# Nanobody mutations against a LexA DNA-binding domain protein

The target is a LexA repressor DNA-binding domain-containing protein from Chloroflexota.

Target sequence: MTTSMPRRMQPITRKVYIFVRDYIHDNRRSPTLREIGNACYISHTSVIRHLDKLEGMGWLEREPNMPRSMRLGDLAPDAD

Starting nanobody, numbered sequentially along the chain: QVQLVESGGGLVQPGGSLRLSCAASGFTFTNYLMNWYRQVPGQGLEWVTSISRGGKTGYADSVKGRFTVSRDNPKSTVSLQMNSLKPEDTGVYYCMALHVRNIDIEHWGQGTQVTVSS

This is the structural model for those sequences.
Amino acid sequence: MTTSMPRRMQPITRKVYIFVRDYIHDNRRSPTLREIGNACYISHTSVIRHLDKLEGMGWLEREPNMPRSMRLGDLAPDAD
Amino acid sequence: QVQLVESGGGLVQPGGSLRLSCAASGFTFTNYLMNWYRQVPGQGLEWVTSISRGGKTGYADSVKGRFTVSRDNPKSTVSLQMNSLKPEDTGVYYCMALHVRNIDIEHWGQGTQVTVSS
Repeated sequence: MTTSMPRRMQPITRKVYIFVRDYIHDNRRSPTLREIGNACYISHTSVIRHLDKLEGMGWLEREPNMPRSMRLGDLAPDAD
Repeated sequence: QVQLVESGGGLVQPGGSLRLSCAASGFTFTNYLMNWYRQVPGQGLEWVTSISRGGKTGYADSVKGRFTVSRDNPKSTVSLQMNSLKPEDTGVYYCMALHVRNIDIEHWGQGTQVTVSS
């Protein structure tokens, strides 16, 4: 197909988001990058790439240089 | 049944403005995060902006301060005001609805062409 068609967010990016959302809900704290990588079966570098995408879209937020500082952003699908 | 229909695209000179509109039908509009994406020639699909069911907004860095997204929940419409348009804004703009409780459910419009050129 030569016409560009919109594509869904990559399944793995969605899996990372769902894990982070559910982890925060269940534990009332942010997961670590290691916990995300282990749960989603992806490398440390891949975790960072997907978190950067999610943060850029406002689905997640985090404080610079603060471990365990991830939280749902204002644009997370179920934020309201 | 489900339908998203974009309108308002066209040809505009650099520095000009356009207002895109997206009319939604066939689903419960207030259960959805509403999004604008664009397909820029020579680049992949790019997120432009989102507006939450409660009216919170976010923008890609490339459009901040120039674009404003809004939604009218009673009318099931989302709008994108695009000001100070640049040639790099040229592309096909898509409206996308993402279900807030099941992020595998997404609906896409057919797109509307925006061309910014002298």

Every structure and binding outcome described here comes from computational prediction, not measurement.

Design 1. The predicted outcome of R101P with I103Y, both in CDR3, is a much less stable complex than the starting reference. R101 only grazes target D78, whereas I103 packs against target R14, Y17, I18 and P77. The variant has no reliable pose. Proline may constrain the loop, or tyrosine may crowd the site, but their effects cannot be separated.

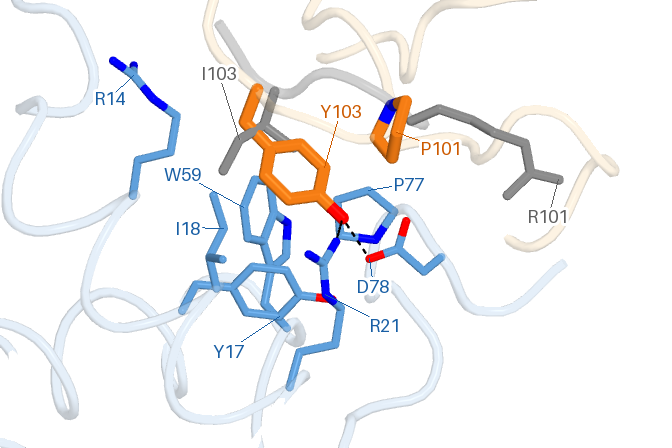
I103Y and R101P near target R14, Y17, I18, P77 and D78, with old side chains gray, new ones orange and target residues blue. Here and below, any dashes link polar atoms that lie close in one sampled model; a bond that most other predictions lack is treated as absent in the text.

Design 2. Per the model, G58L in CDR2 probably lowers affinity sharply. The glycine makes only marginal contact with target L75, and with leucine no convincing complex emerges. A branched hydrophobic side chain may fit poorly here, though the contacts do not show why.

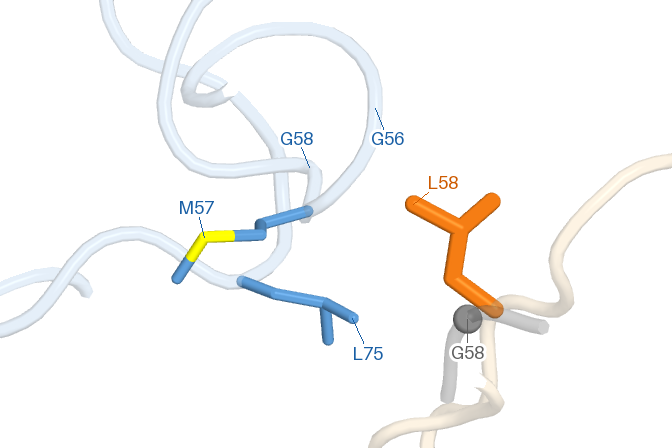
G58L beside target G56, M57, G58 and L75.

Design 3. With S50R in CDR2, the binder is predicted to bind far more loosely. The small serine just brushes target L75, and the arginine variant cannot be placed with confidence. A long, charged side chain is plausibly hard to accommodate beside that leucine.

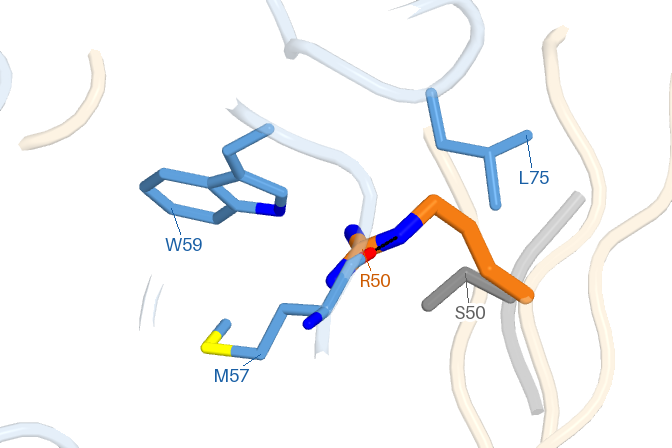
S50R near target M57, W59 and L75.

Design 4. Against the target, G54S in CDR2 is predicted to perform better than the reference. The glycine hydrogen-bonds to target D80 through its backbone, while serine adds a side-chain hydrogen bond and packs against the same residue. A small hydroxyl is a natural partner for aspartate, which probably explains the gain. G54S enters the reference.

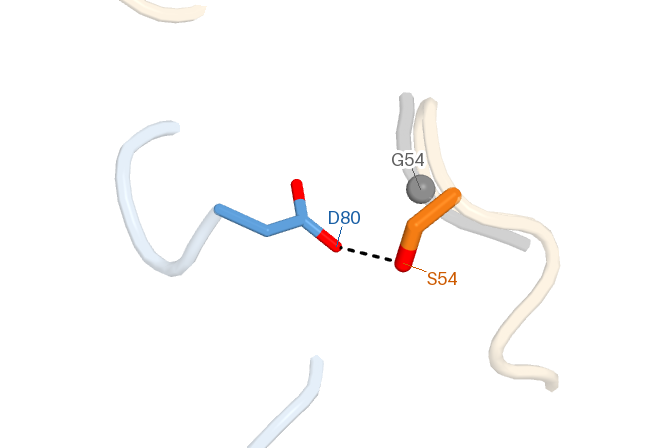
G54S with target D80.

Design 5. Honestly, the L33I mutant in CDR1 looks like a step backward in the prediction. In the current reference, the leucine lightly touches target W59 and L75. Isoleucine packs more firmly on L75 but no longer touches W59. Branching nearer the backbone may suit this spot less well, even with hydrophobicity preserved.

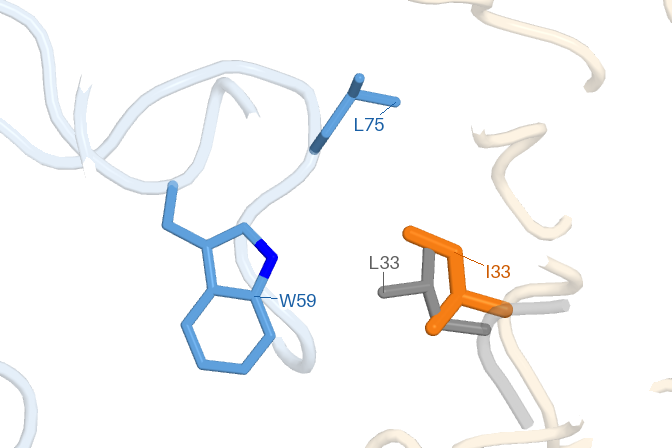
L33I near target W59 and L75.

Design 6. The computed outcome of N31G in CDR1 with D104W in CDR3 is a more stable complex. Position 31 has no persistent target contact before or after. D104 forms a salt bridge with target R14 and a backbone hydrogen bond to R8. Tryptophan trades these for packing on target P11, R14, K15 and I18, while binder R53 stops packing on D80. The broad ring could cover both hydrophobic side chains and the aliphatic stems of basic ones. Both mutations carry forward.

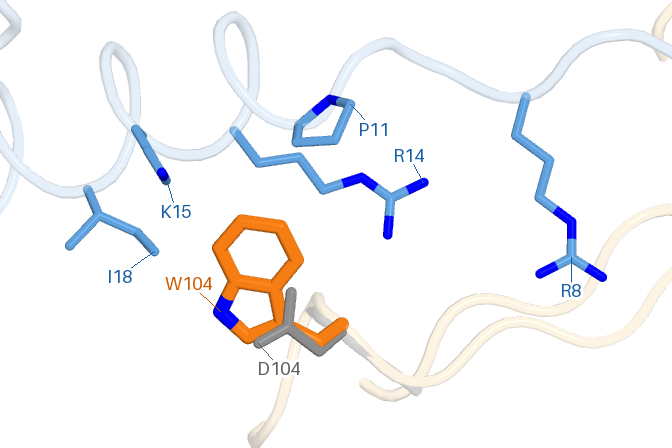
D104W among target R8, P11, R14, K15 and I18.

Design 7. According to the model, reverting with W104D probably lowers affinity. The salt bridge to target R14 returns, but the packing on P11, R14, K15 and I18 disappears. Because binder G31 remains, this isolates a benefit from tryptophan, suggesting that covering this surface is worth more than pairing with its charge.

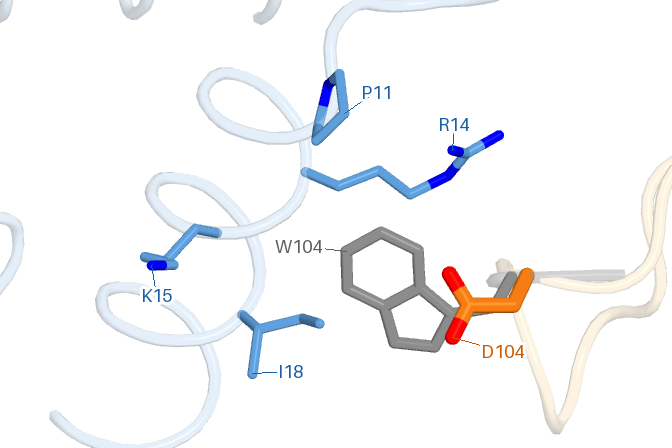
W104D beside target P11, R14, K15 and I18.

Design 8. With R101K in CDR3, the binder is expected to bind about as before. Neither side chain holds a steady target contact in this pose, and the positive charge is conserved, so little changes at the interface. The reference keeps arginine.

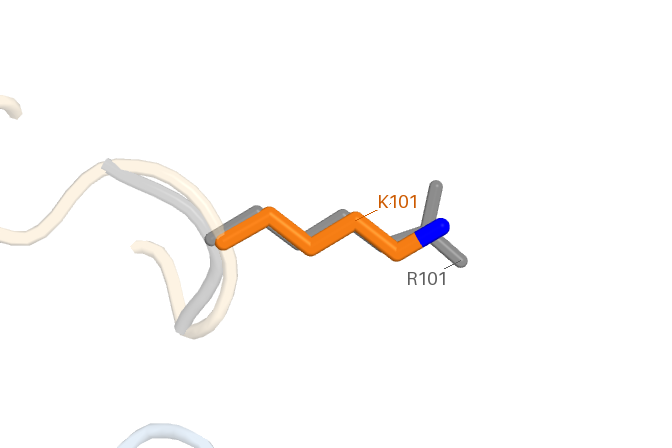
R101K, with no target residue close enough to draw.

Design 9. The variant combining S54D in CDR2 and I103L in CDR3 performs on par with the reference in the model. Aspartate loses the serine's contacts with target D80, perhaps through charge repulsion, and binder S52 also loses its hydrogen bond there. Leucine preserves the isoleucine's backbone hydrogen bond to target R14 and its packing on R14, Y17, I18 and P77. Binder E106 gains a hydrogen bond to the target M9 backbone. Gains and losses may cancel, and neither mutation is kept.

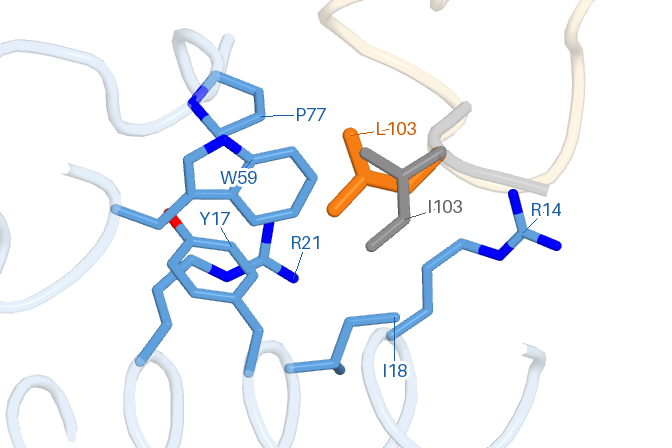
I103L against target R14, Y17, I18 and P77.

Design 10. The I103Q mutant looks like an improvement in the prediction. Surprisingly, glutamine gives up the isoleucine's contacts and makes no steady ones of its own. The pose shifts instead: binder L33 packs on target P77, and binder R53 gains a salt bridge to D80 and a hydrogen bond to the A79 backbone. Binder W104 leaves P11 and now lies against M9, R14, I18 and W59, while the binder's L45 loses P6 and its S52 loses D80. The benefit probably comes from this rearrangement, and I103Q joins the reference.

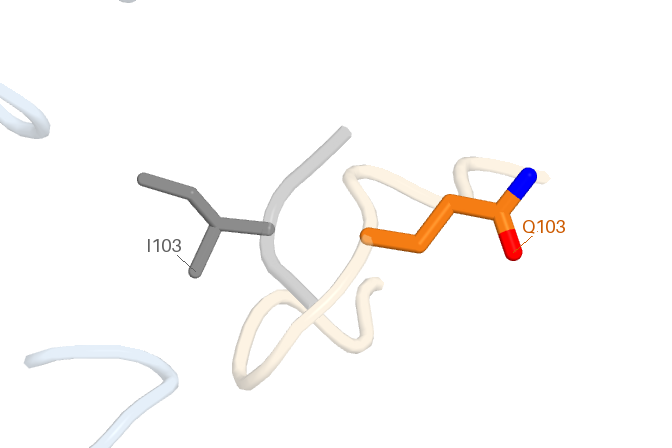
I103Q, with the old binder laid onto the new pose and no target residue close enough to draw.

Design 11. E106H in CDR3 is predicted to destabilize the complex severely. The glutamate packs on target R8 and hydrogen-bonds to the M9 backbone, whereas histidine only skims R8 and R14. Binder Q103 picks up contacts with R14, R21 and P77, but the binder's L45, S50 and R53 lose contacts with R7, L75 and A79, respectively. A flexible carboxylate likely suits this arginine-rich region better than a ring.

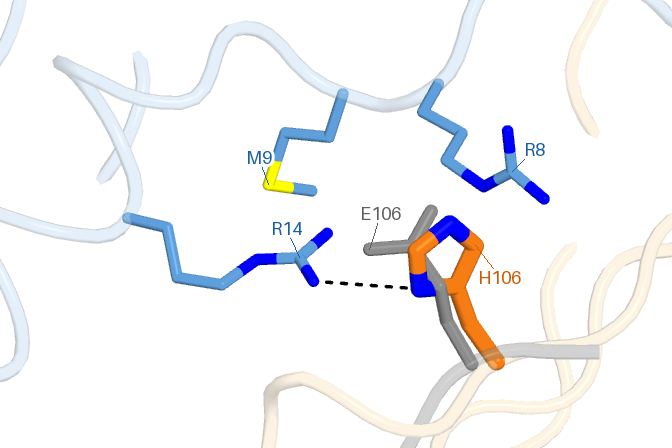
E106H near target R8, M9 and R14.

Design 12. Per the model, S52R in CDR2 probably weakens binding. Serine scarcely reaches target D74 and L75. Arginine hydrogen-bonds to the L75 and A76 backbones, packs on L75, A79 and D80, and forms a salt bridge with D80. Binder K56 also gains packing on L75. However, the binder's L45, S50 and R53 again lose their contacts with R7, L75 and A79, so the new interactions may come at the expense of the overall fit.

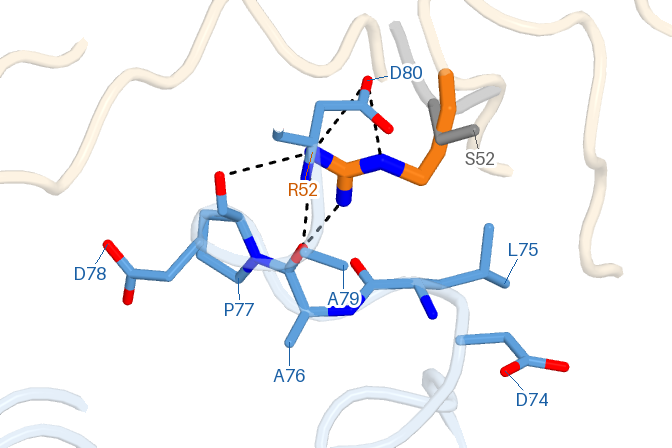
S52R along the target segment from D74 to D80.

Design 13. With E106Y, the binder is expected to bind much more loosely. The glutamate's contacts with target R8 and M9 give way to a complex with no dependable pose. As with histidine, losing the carboxylate or introducing a ring could be responsible.

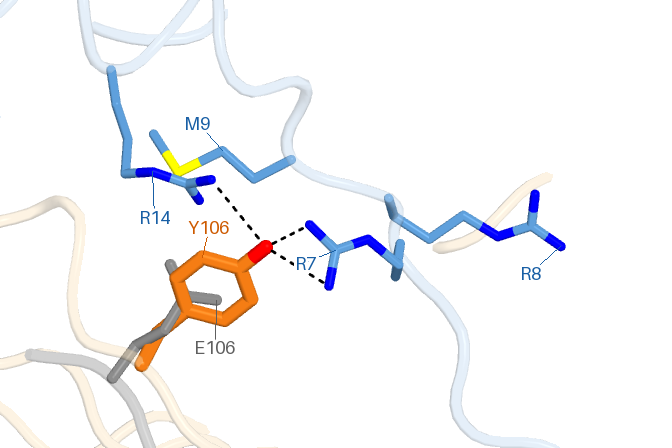
E106Y near target R7, R8, M9 and R14.

Design 14. Tried in the present reference, W104D is predicted to perform far worse. Tryptophan packs on target M9, R14, I18 and W59, while aspartate makes only glancing contact with R8 and R14. The pose shifts: binder L45 returns to P6 and Q103 hydrogen-bonds to R14 and R21, but binder R53 lets go of A79 and D80, and V100 leaves D78. The tryptophan thus appears to hold the reference pose together.

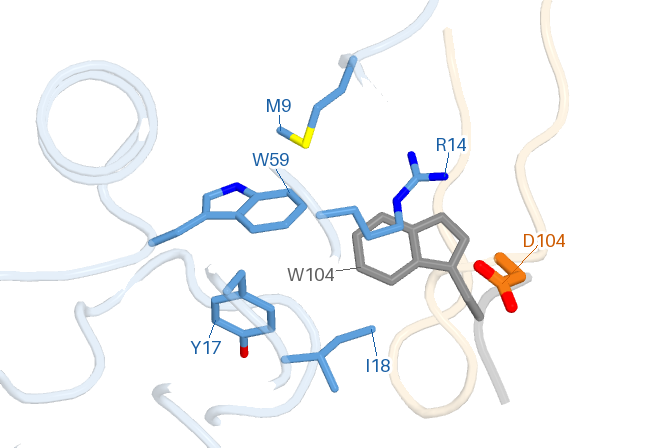
W104D among target M9, R14, Y17, I18 and W59.

Design 15. The S50V and R53Y double mutant in CDR2 looks like a large step backward in the model. In the reference, S50 packs on target L75 and R53 engages A79 and D80, but the variant finds no credible pose. Tyrosine cannot supply the salt bridge, and valine may crowd L75, so either could contribute.

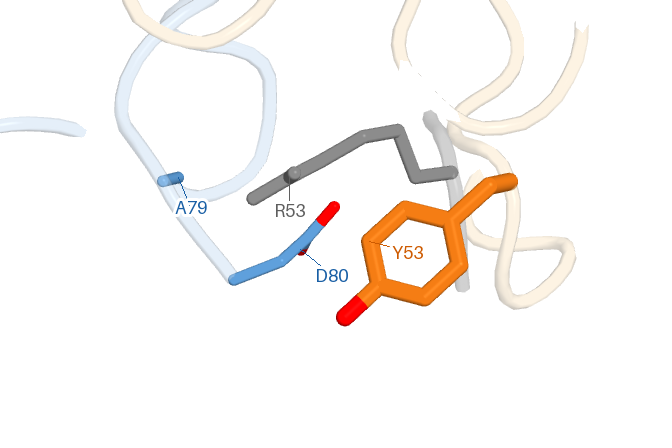
R53Y near target A79 and D80, with the variant laid onto the earlier design's pose.

Design 16. G58K leaves the computed stability of the complex about unchanged. Where glycine hardly meets target L75, lysine packs on the target's G56, M57, G58 and L75. Binder R53 gains a hydrogen bond to the D80 backbone, but binder S50 loses L75 and R101 loses its backbone bond to D78. A large side chain can therefore fit here. Lysine's flexibility or the altered pose may explain the contrast with leucine. The reference keeps glycine.

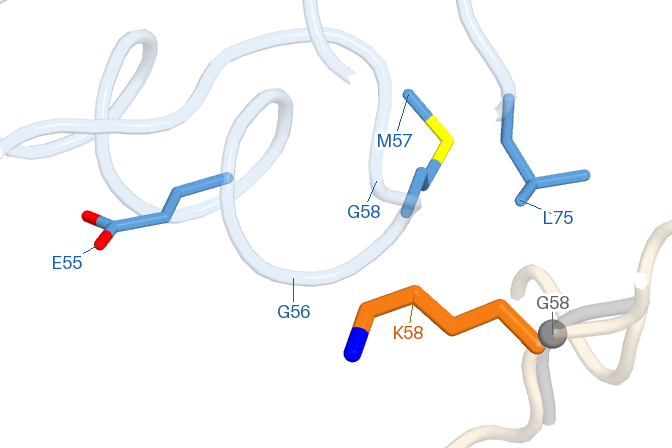
G58K beside target G56, M57, G58 and L75.

Design 17. Per the model, L33V in CDR1 with V100M in CDR3 probably cuts affinity sharply. L33 packs on target W59 and P77, whereas the shorter valine only brushes L75, A76 and P77. V100 packs on P77 and D78, and methionine keeps P77 but swaps D78 for I18 and R21. Binder W104 gains Y17, while binder S50 loses L75 and R101 loses its backbone bond to R21. The loss of W59 contact echoes L33I, although neither mutation is isolated here.

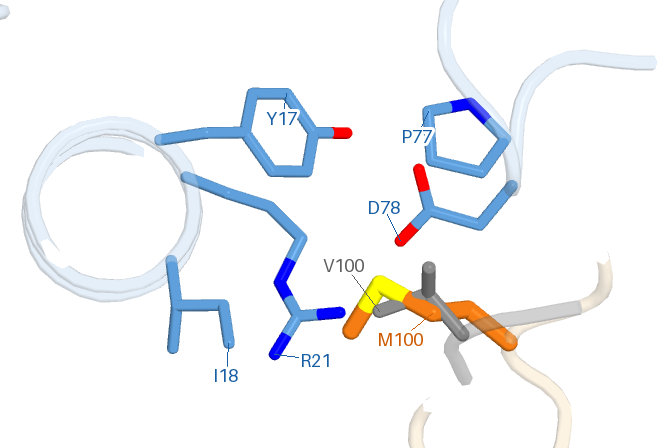
V100M near target Y17, I18, R21, P77 and D78.

The best overall is design 10, carrying N31G, G54S, I103Q and D104W. It has a confidently modelled interface and is predicted to bind far better than the start.

Final sequence: QVQLVESGGGLVQPGGSLRLSCAASGFTFTGYLMNWYRQVPGQGLEWVTSISRSGKTGYADSVKGRFTVSRDNPKSTVSLQMNSLKPEDTGVYYCMALHVRNQWIEHWGQGTQVTVSS

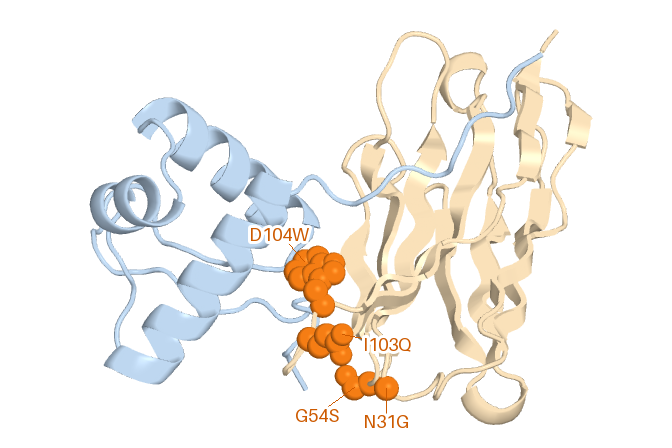
The whole final complex, with the target pale blue, the binder pale orange and side chains that differ from the start as orange spheres.

For this target, the predictions favor hydrophobic packing flanked by complementary charges. Binder W104 provides a broad aromatic surface against target M9, R14, I18 and W59. Leucines at binder positions 33 and 98 cover W59 and P77, V100 rests on P77 and D78, and the backbone of binder R101 bonds to R21 and D78. In the framework, binder W47 meets target G56 and M57, L45 meets R7, and W108 meets R7 and R8.

At the edges, the models favor basic residues at binder positions 53 and 56, facing target D80 and D74, and glutamate at 106, beside R8 and the M9 backbone. Small serines suit binder positions 50, 52 and 54, although the benefit of S54 was seen before the pose shifted. Glutamine is preferred at 103, apparently for the pose it permits.

The predictions argue against aspartate at 104, histidine or tyrosine at 106, arginine at 50 or 52, isoleucine at 33 and, in the starting pose, leucine at 58. Added local contacts do not ensure a better predicted complex when established ones are lost elsewhere.